A protein surface that mixes greasy side chains, charges and stretches of strand asks several things of a binder at once. Nonpolar groups are best buried against other nonpolar groups, while any charge or backbone group stripped of water needs a new partner. That is the problem at this site on a thioredoxin domain-containing protein from Myxococcota, and the binder facing it is a 68-residue minibinder.

Target sequence: MFALGPWRRAPVPGAGIRATITVMADASEATYDELTTQDEVEAIMREGGGAVIIDFWSETCGPCRAMAGDFAHVAQQFERDEVRFCKVNTGTHGHLAAPFKVRSIPTLLYIHDGRILDATVGRVNARQLGEKAEWLLKKSRRKPGLLSRLFG

Starting binder: EEEEEEIEFPASGYDADFLADLLRRARENGDPDDDEYFSFRFRRNENGEYVGVARVPRRFAEQFRRLL

Folding the sequences together gives this model.
């Protein structure tokens, strides 16, 4: 299951959910986390949770499967950055998608510090996803909203 | 000086398509350099129901309320 790769158990923010993440990953070297519990979803939606991208997908969704390789590829490209790539399988864990009212899949949510800053309904390619990841990382590095309020 | 409002709305009043469209429109009307022009977060209320919390610039607050 963790056959190859030096990142198979990379430290992930929210280490209290690590057992779920490591068990549910497929046989490939997992650079993204599959969320399977309500606690995991709530953890990434907390203030201070950093940059997170969530892909809502299902096994019966052709476009979702077509995107899966690009998602994993981009997640691997950003594995050393402070952006967390997550997936929620709406076919097996639809209750985890209910708060977000995800009606169409694939849907991606772009989150920073528990705030949804953008959403994409429909398939994205690796280039588009990579651009969103970089955009989210800029939020982490700058945090100008906080400084702006302090300085007026 | 930037003024923002936080507007609570019931989770039942939105879906992902609604959020995506709203965020896209906010970017089209905002300053490209403004990182947190519109944002959403969720919290549970006393009944365990999800409540959405939007942070919107005050000049868009009335327009946002009409979408809810």
């Amino acid at each position: 299951m963790f056959a190859l790769g030096p990142w198979r158990r990379a430290p992930v923010p929210g280490a209290g959910i690590r057992a779920t993440i490591t068990v549910m990953a497929d046989a490939s070297e997992a650079t993204y986390d599959e969320l399977t519990t309500q606690d995991e979803v709530e953890a990434i939606m907390r203030e201070g949770g950093g940059a997170v991208i969530i892909d809502f997908w299902s096994e019966t969704c052709g476009p979702c499967r077509a995107m899966a390789g690009d998602f994993a590829h981009v997640a691997q490209q950003f594995e050393r950055d402070e952006v967390r790539f997550c997936k929620v399988n709406t076919g097996t864990h639809g209750h985890l998608a209910a708060p977000f009212k995800v009606r169409s899949i694939p849907t991606l949510l772009y989150i920073h510090d528990g705030r949804i800053l953008d959403a994409t309904v429909g398939r994205v390619n690796a280039r588009q996803l990579g651009e969103k990841a970089e955009w989210l990382l800029k939020k982490s590095r700058r945090k100008p909203g906080l400084l702006s309020r302090l300085f007026g | 000086e930037e003024e923002e409002e936080e507007i609570e709305f019931p989770a039942s009043g939105y879906d992902a398509d609604f959020l995506a469209d709203l965020l896209r429109r906010a970017r089209e009307n905002g300053d490209p350099d403004d990182d947190e022009y519109f944002s959403f977060r969720f919290r549970r209320n006393e009944n365990g129901e999800y409540v959405g919390v939007a942070r919107v610039p005050r000049r868009f607050a009335e327009q946002f309320r009409r979408l809810l």

Every structure here is a model, and each rise or fall in binding is a computed prediction that no measurement has checked. Each candidate is built on the current lead, the best design so far, and compared with it. The starting binder is the first lead, and it has no well-defined position on the target.

The first candidate changes Y to F at position 50, in the binder's third strand, and predicted affinity decreases. The substitution removes a hydroxyl and keeps the ring. Neither version docks reliably, so no contact can explain the difference.

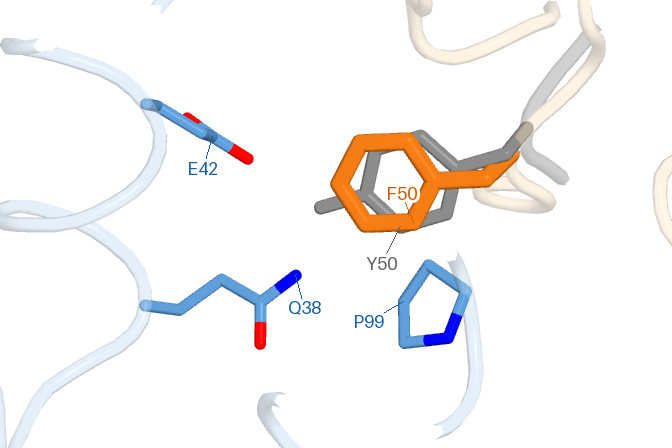
Y to F at position 50 near target Q38, E42 and P99, with the old side chain gray, the new one orange and target residues blue. Each close-up shows one of several predicted models, with close polar atoms joined by dashes; only those that persist from model to model count as bonds in the text.

Next come F to V at position 38 and S to G at position 39, where a binder loop enters the second strand. Predicted affinity is much higher, and this becomes the current lead. The binder now settles into a defined position, though V38 and G39 only graze target I116 and L117. Smaller side chains may let the strand approach, allowing binder F40 to form a backbone hydrogen bond with I116. The two substitutions cannot be credited separately.

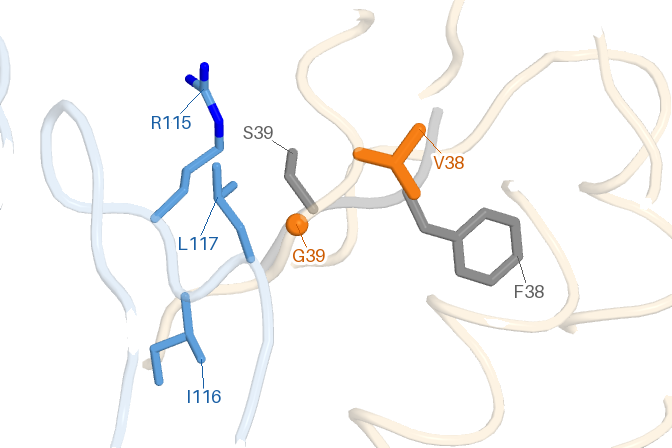
F to V at position 38 and S to G at position 39, beside target R115, I116 and L117.

With G to D at position 13 and L to R at position 23, predicted affinity falls sharply. In the lead, the binder's loop residue G13 brushes target K101, and L23, in its first helix, rests against target L117. The candidate no longer docks reliably, and either substitution could be responsible.

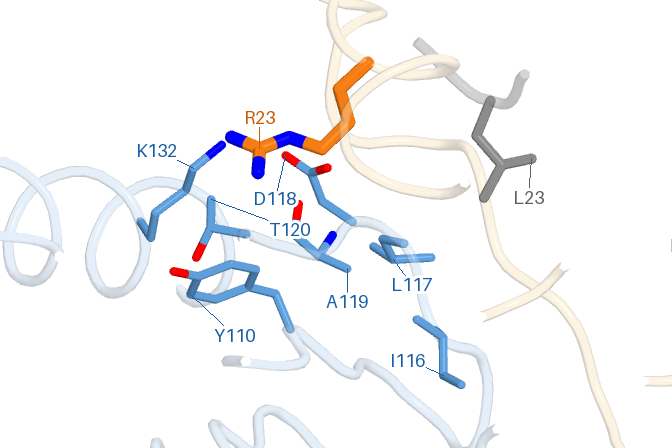
L to R at position 23, with the candidate laid onto the earlier design's pose, near target I116, L117, D118 and K132.

Taken alone, L to R at position 23 also gives much lower predicted affinity, so it is enough to unsettle the complex. A leucine-to-leucine contact shelters two greasy surfaces from water. Arginine probably fails here because it brings a strongly hydrated charge to that spot.

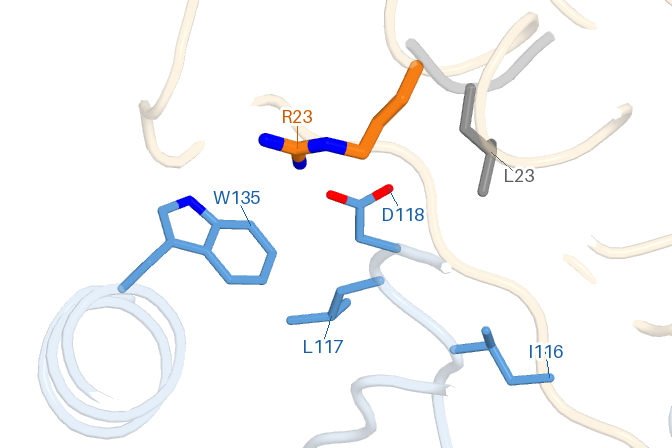
L to R at position 23, near target I116, L117, D118 and W135.

The next candidate combines A to K at position 20, R to K at position 24 and E to W at position 36. Predicted affinity decreases steeply, and the docking becomes uncertain. In the lead's helix, A20 sits against target D118 and A119, while R24 forms a salt bridge with D118 and a hydrogen bond to the A119 backbone. Loop residue E36 only skims target K139. Lysine may be too long for position 20 or a poor copy of arginine's hydrogen bonding at 24, but the effects are not separated.

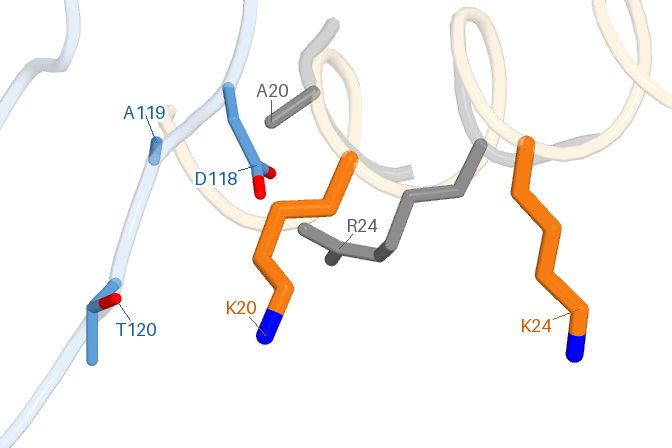
A to K at position 20 and R to K at position 24, facing target D118, A119 and T120.

R to S at position 27, E to L at position 36 and F to L at position 40 together lower predicted affinity greatly. The lead's R27 reaches from the helix to hydrogen bond with the backbone of target L117 and lie against W135, and serine is probably too short for either job. F40 gives up the ring that covers target I116, and position 36 loses a charge near K139. With no dependable model of the complex, the cost cannot be apportioned.

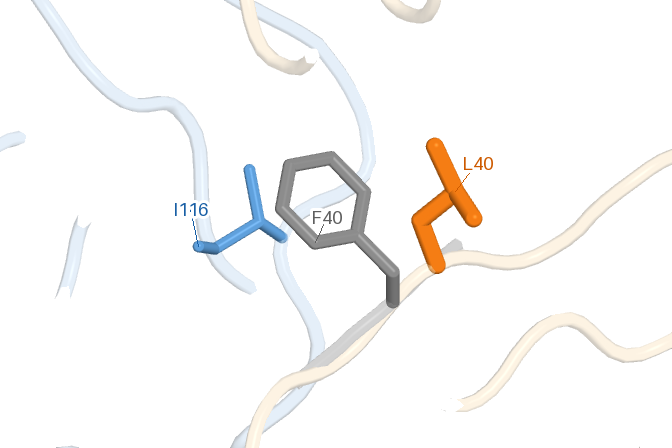
F to L at position 40 beside target I116, with the candidate laid onto the earlier design's pose.

Another trio follows: G to D at position 13, A to L at position 16 and G to L at position 30. Predicted affinity increases, and all three carry forward. In the helix, A16 offered a backbone hydrogen bond to target K101, whereas L16 lays its side chain against K101, L109 and A119. Binder D15 loses its contact with K101, and neither D13 nor L30 touches the target consistently. Filling space near L109 and A119 is a plausible source of the gain, though it is not tested alone.

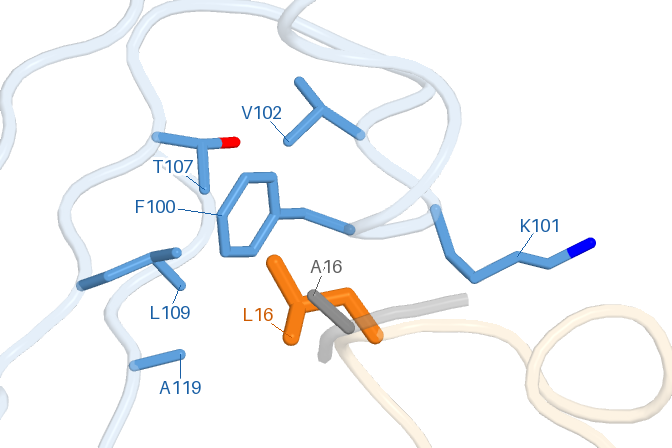
A to L at position 16, among target residues including K101, L109 and A119.

When L to F at position 16 is paired with F to W at position 40, predicted affinity is far lower. F16 keeps the leucine's partners and adds target V102, T107 and V121, and W40 holds I116 as F40 did. Binder L23 gains target D118, but D17 comes away from V121 and A20 from A119. The larger rings may displace the helix, so touching more residues need not mean fitting better.

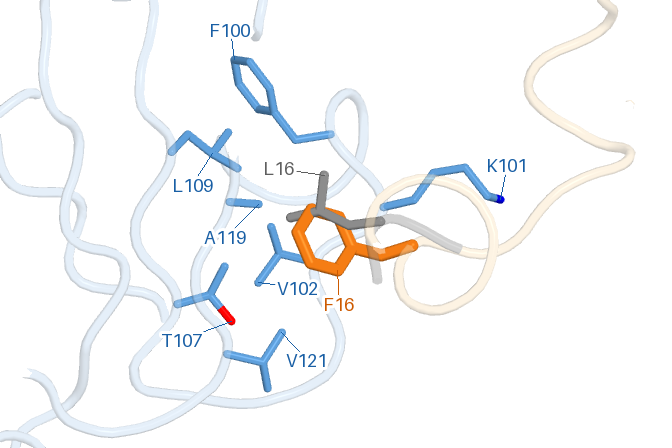
L to F at position 16, among target K101, V102, T107, L109, A119 and V121.

On the current lead, L to R at position 23 brings a large decrease in predicted affinity. The packing against target L117 goes, along with any settled placement, so the three newly adopted substitutions do not compensate.

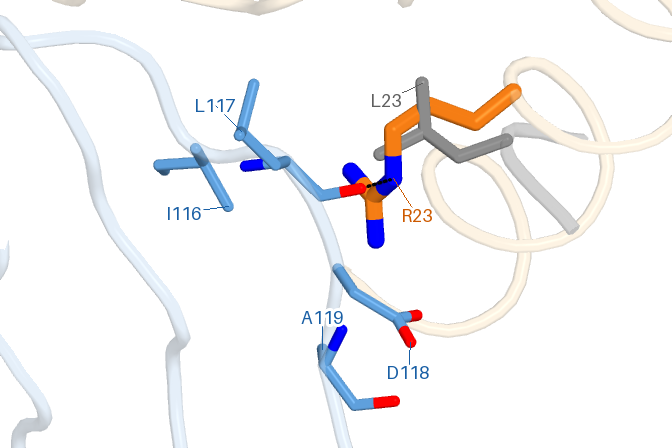
L to R at position 23, near target I116, L117, D118 and A119.

Changing only L to M at position 16 raises predicted affinity and gives a new lead. M16 still lies against target L109 and A119, and it trades packing on K101 for the backbone hydrogen bond that alanine made. Unbranched, flexible methionine seems able to fill the space while leaving the backbone well placed. Along the helix, L23 gains contact with target D118, although R27 now sits near the like charge of target K132.

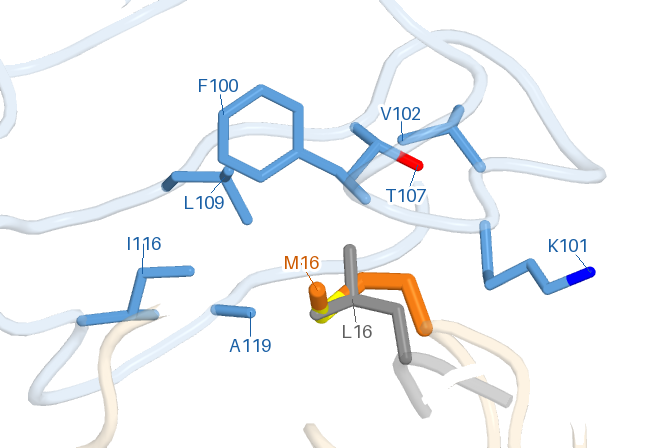
M replacing L at position 16, near target K101, L109 and A119.

The next candidate has D to E at position 35, E to R at position 36 and F to W at position 40, and its predicted affinity is much lower. In the binder's loop, position 35 loses its contact with target P144, and position 36 goes from grazing K139 to grazing K143. W40 keeps both the hydrogen bond and the packing with I116. The helix, however, loses M16's bond to K101 and the packing of L23 and R27 on D118. Loop and strand changes can evidently disturb distant contacts.

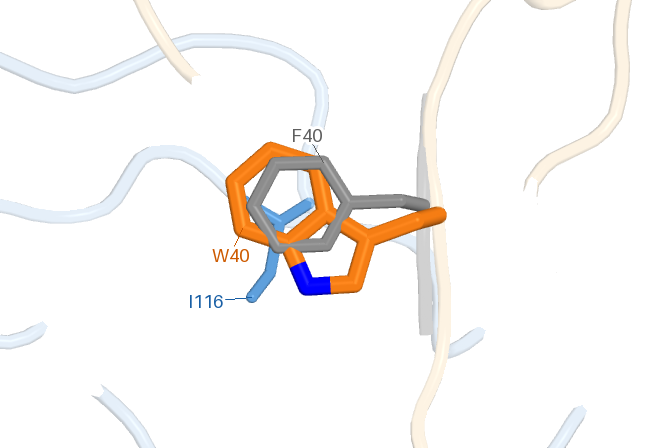
F to W at position 40, beside target I116.

Predicted affinity drops steeply with L to R at position 23 plus F to W at position 40. The lead's contacts with target I116, L117 and D118 give way to an unresolved complex. Arginine does this unaided in earlier leads, so little is learned about tryptophan.

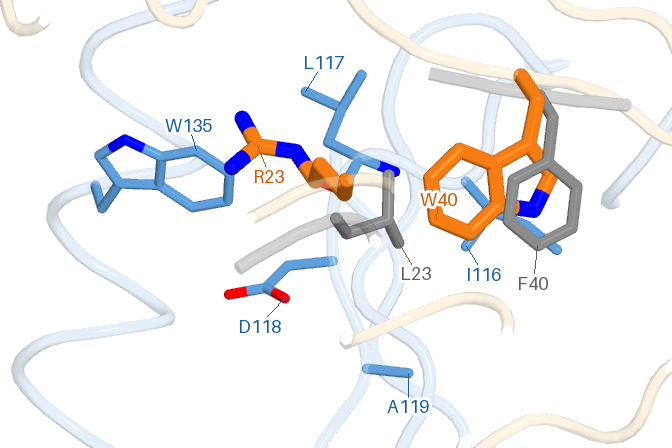
L to R at position 23 and F to W at position 40, near target I116, L117, D118 and W135.

With Y to L at position 50, predicted affinity is higher, and the candidate takes over as lead. Both side chains rest against target P99, so the contacts do not explain the gain. A compact aliphatic group may suit the proline better than a ring does.

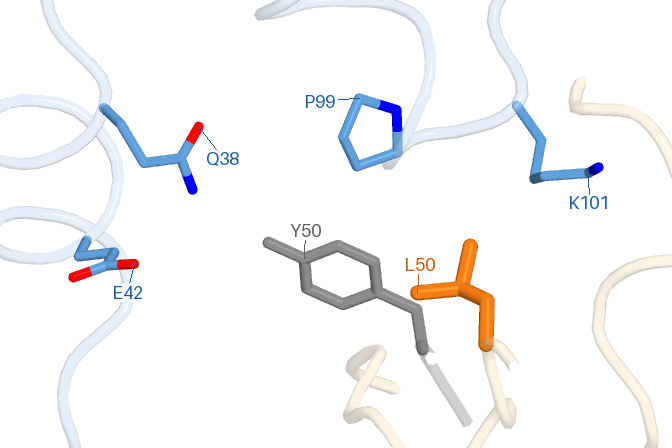
Y to L at position 50, near target Q38, E42, P99 and K101.

M to L at position 16, A to L at position 20 and L to F at position 50 produce a large fall in predicted affinity. L16 touches target K101 but loses the hydrogen bond, as well as L109 and A119. L20 adds D118 to its contact with A119, and F50 stays on P99. Binder R24 gains a salt bridge with D118, yet D17 leaves V121 and L23 leaves L117 and D118. Since leucine at 16 reaches L109 and A119 in an earlier lead, the added bulk at 20 may be propping the helix away.

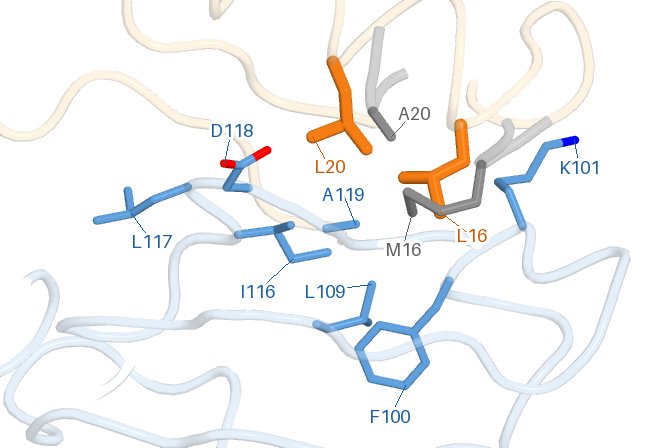
M to L at position 16 and A to L at position 20, near target K101, L109, D118 and A119.

L to R at position 23, applied alone to this lead, leaves predicted affinity far lower. The leucine here touches target D118 as well as L117, but even that nearby acid does not give the arginine version a settled position.

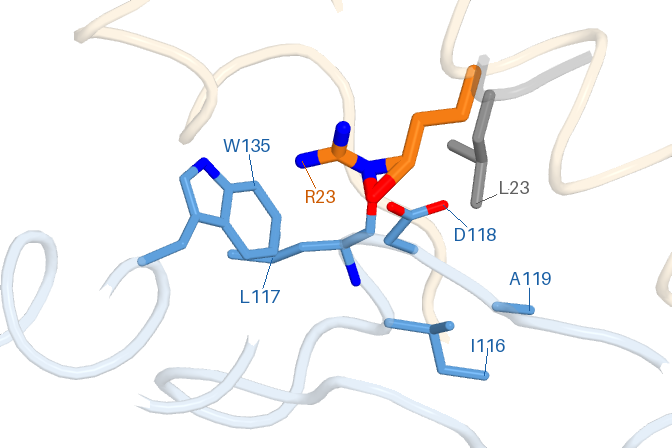
L to R at position 23, near target L117, D118, A119 and W135.

For S to G at position 12, M to L at position 16 and L to R at position 23, predicted affinity again decreases greatly. Loop residue S12 only brushes target K101 in the lead, while M16 and L23 seat the helix. The candidate cannot be placed reliably, which the arginine alone would account for.

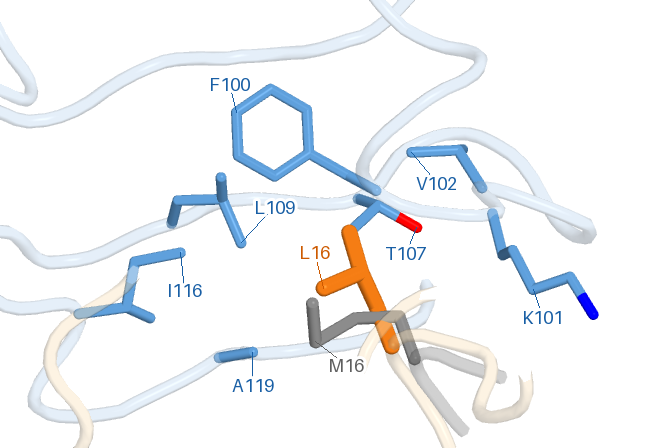
M to L at position 16, near target K101, V102, L109 and A119.

A candidate with M to F at position 16, D to E at position 17 and D to N at position 35 has lower predicted affinity. F16 spreads onto target V102, T107 and V121 but lacks the backbone bond to K101, and E17 loses the aspartate's contact with V121. Binder A20 again leaves A119, and D15 leaves R103. Neutral N35 gives up the packing and salt bridge with target R142 and merely skims K139. Crowding at the helix and the lost charge pair could both contribute.

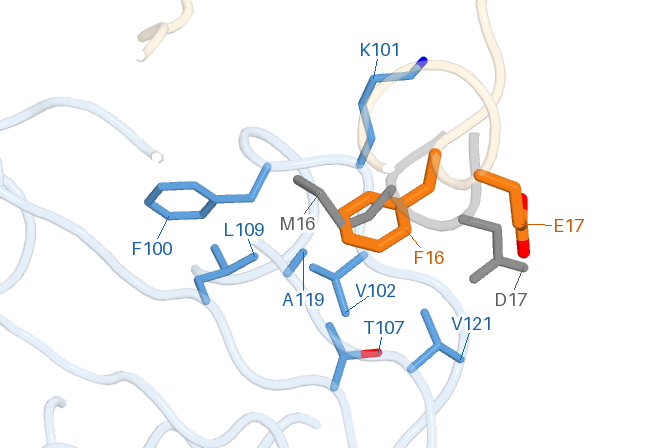
M to F at position 16 and D to E at position 17, near target K101, L109, A119 and V121.

E to A at position 46 leaves predicted affinity essentially unchanged, and the lead stays. Neither side chain in this binder loop makes a lasting contact with the target, which fits the neutral result.

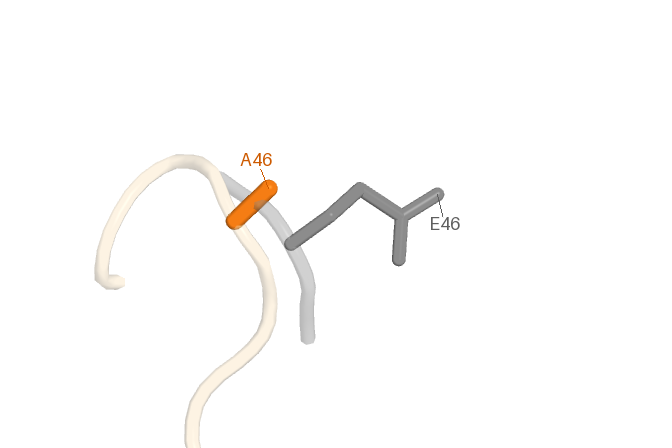
E to A at position 46, with no target residue close enough to be drawn.

The best design overall is therefore the lead that introduced L50. It differs from the start at D13, M16, L30, V38, G39 and L50, with far higher predicted affinity and a confidently modelled interface.

Final binder: EEEEEEIEFPASDYDMDFLADLLRRARENLDPDDDEYVGFRFRRNENGELVGVARVPRRFAEQFRRLL

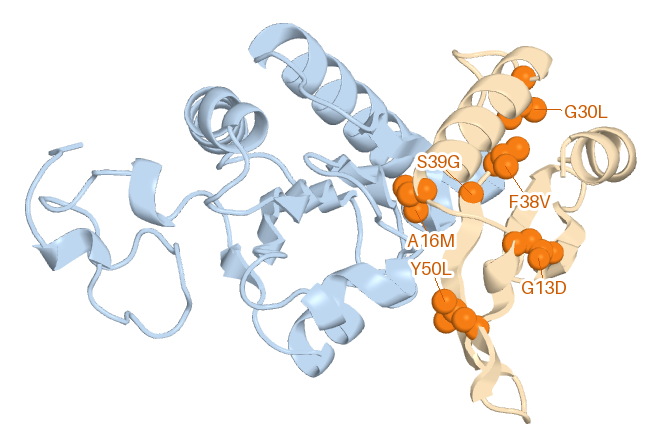
The whole final complex, with the target pale blue, the binder pale orange and side chains that differ from the start as orange spheres.

For this target, the predictions favor a binder that sets both a helix and a strand against the stretch from I116 to V121. On the helix, they favor flexible, nonpolar M16 against target L109 and A119, with its backbone bonded to K101, and leucine at 23 against L117. Small A20 and the arginine at 27, which pairs with target D118 and bonds to the L117 backbone, are retained, though neither is tested alone.

On the strand side, the favored design has small residues at 38 and 39, F40 bonded to and covering target I116, and F42 against F100, K101 and I116. Leucine at 50 meets target P99, and D35 supplies an acid for R142. The clearest thing to avoid is arginine at 23. Candidates with phenylalanine at 16, larger residues at 20 or tryptophan at 40 also have lower predicted affinity, although always alongside other substitutions.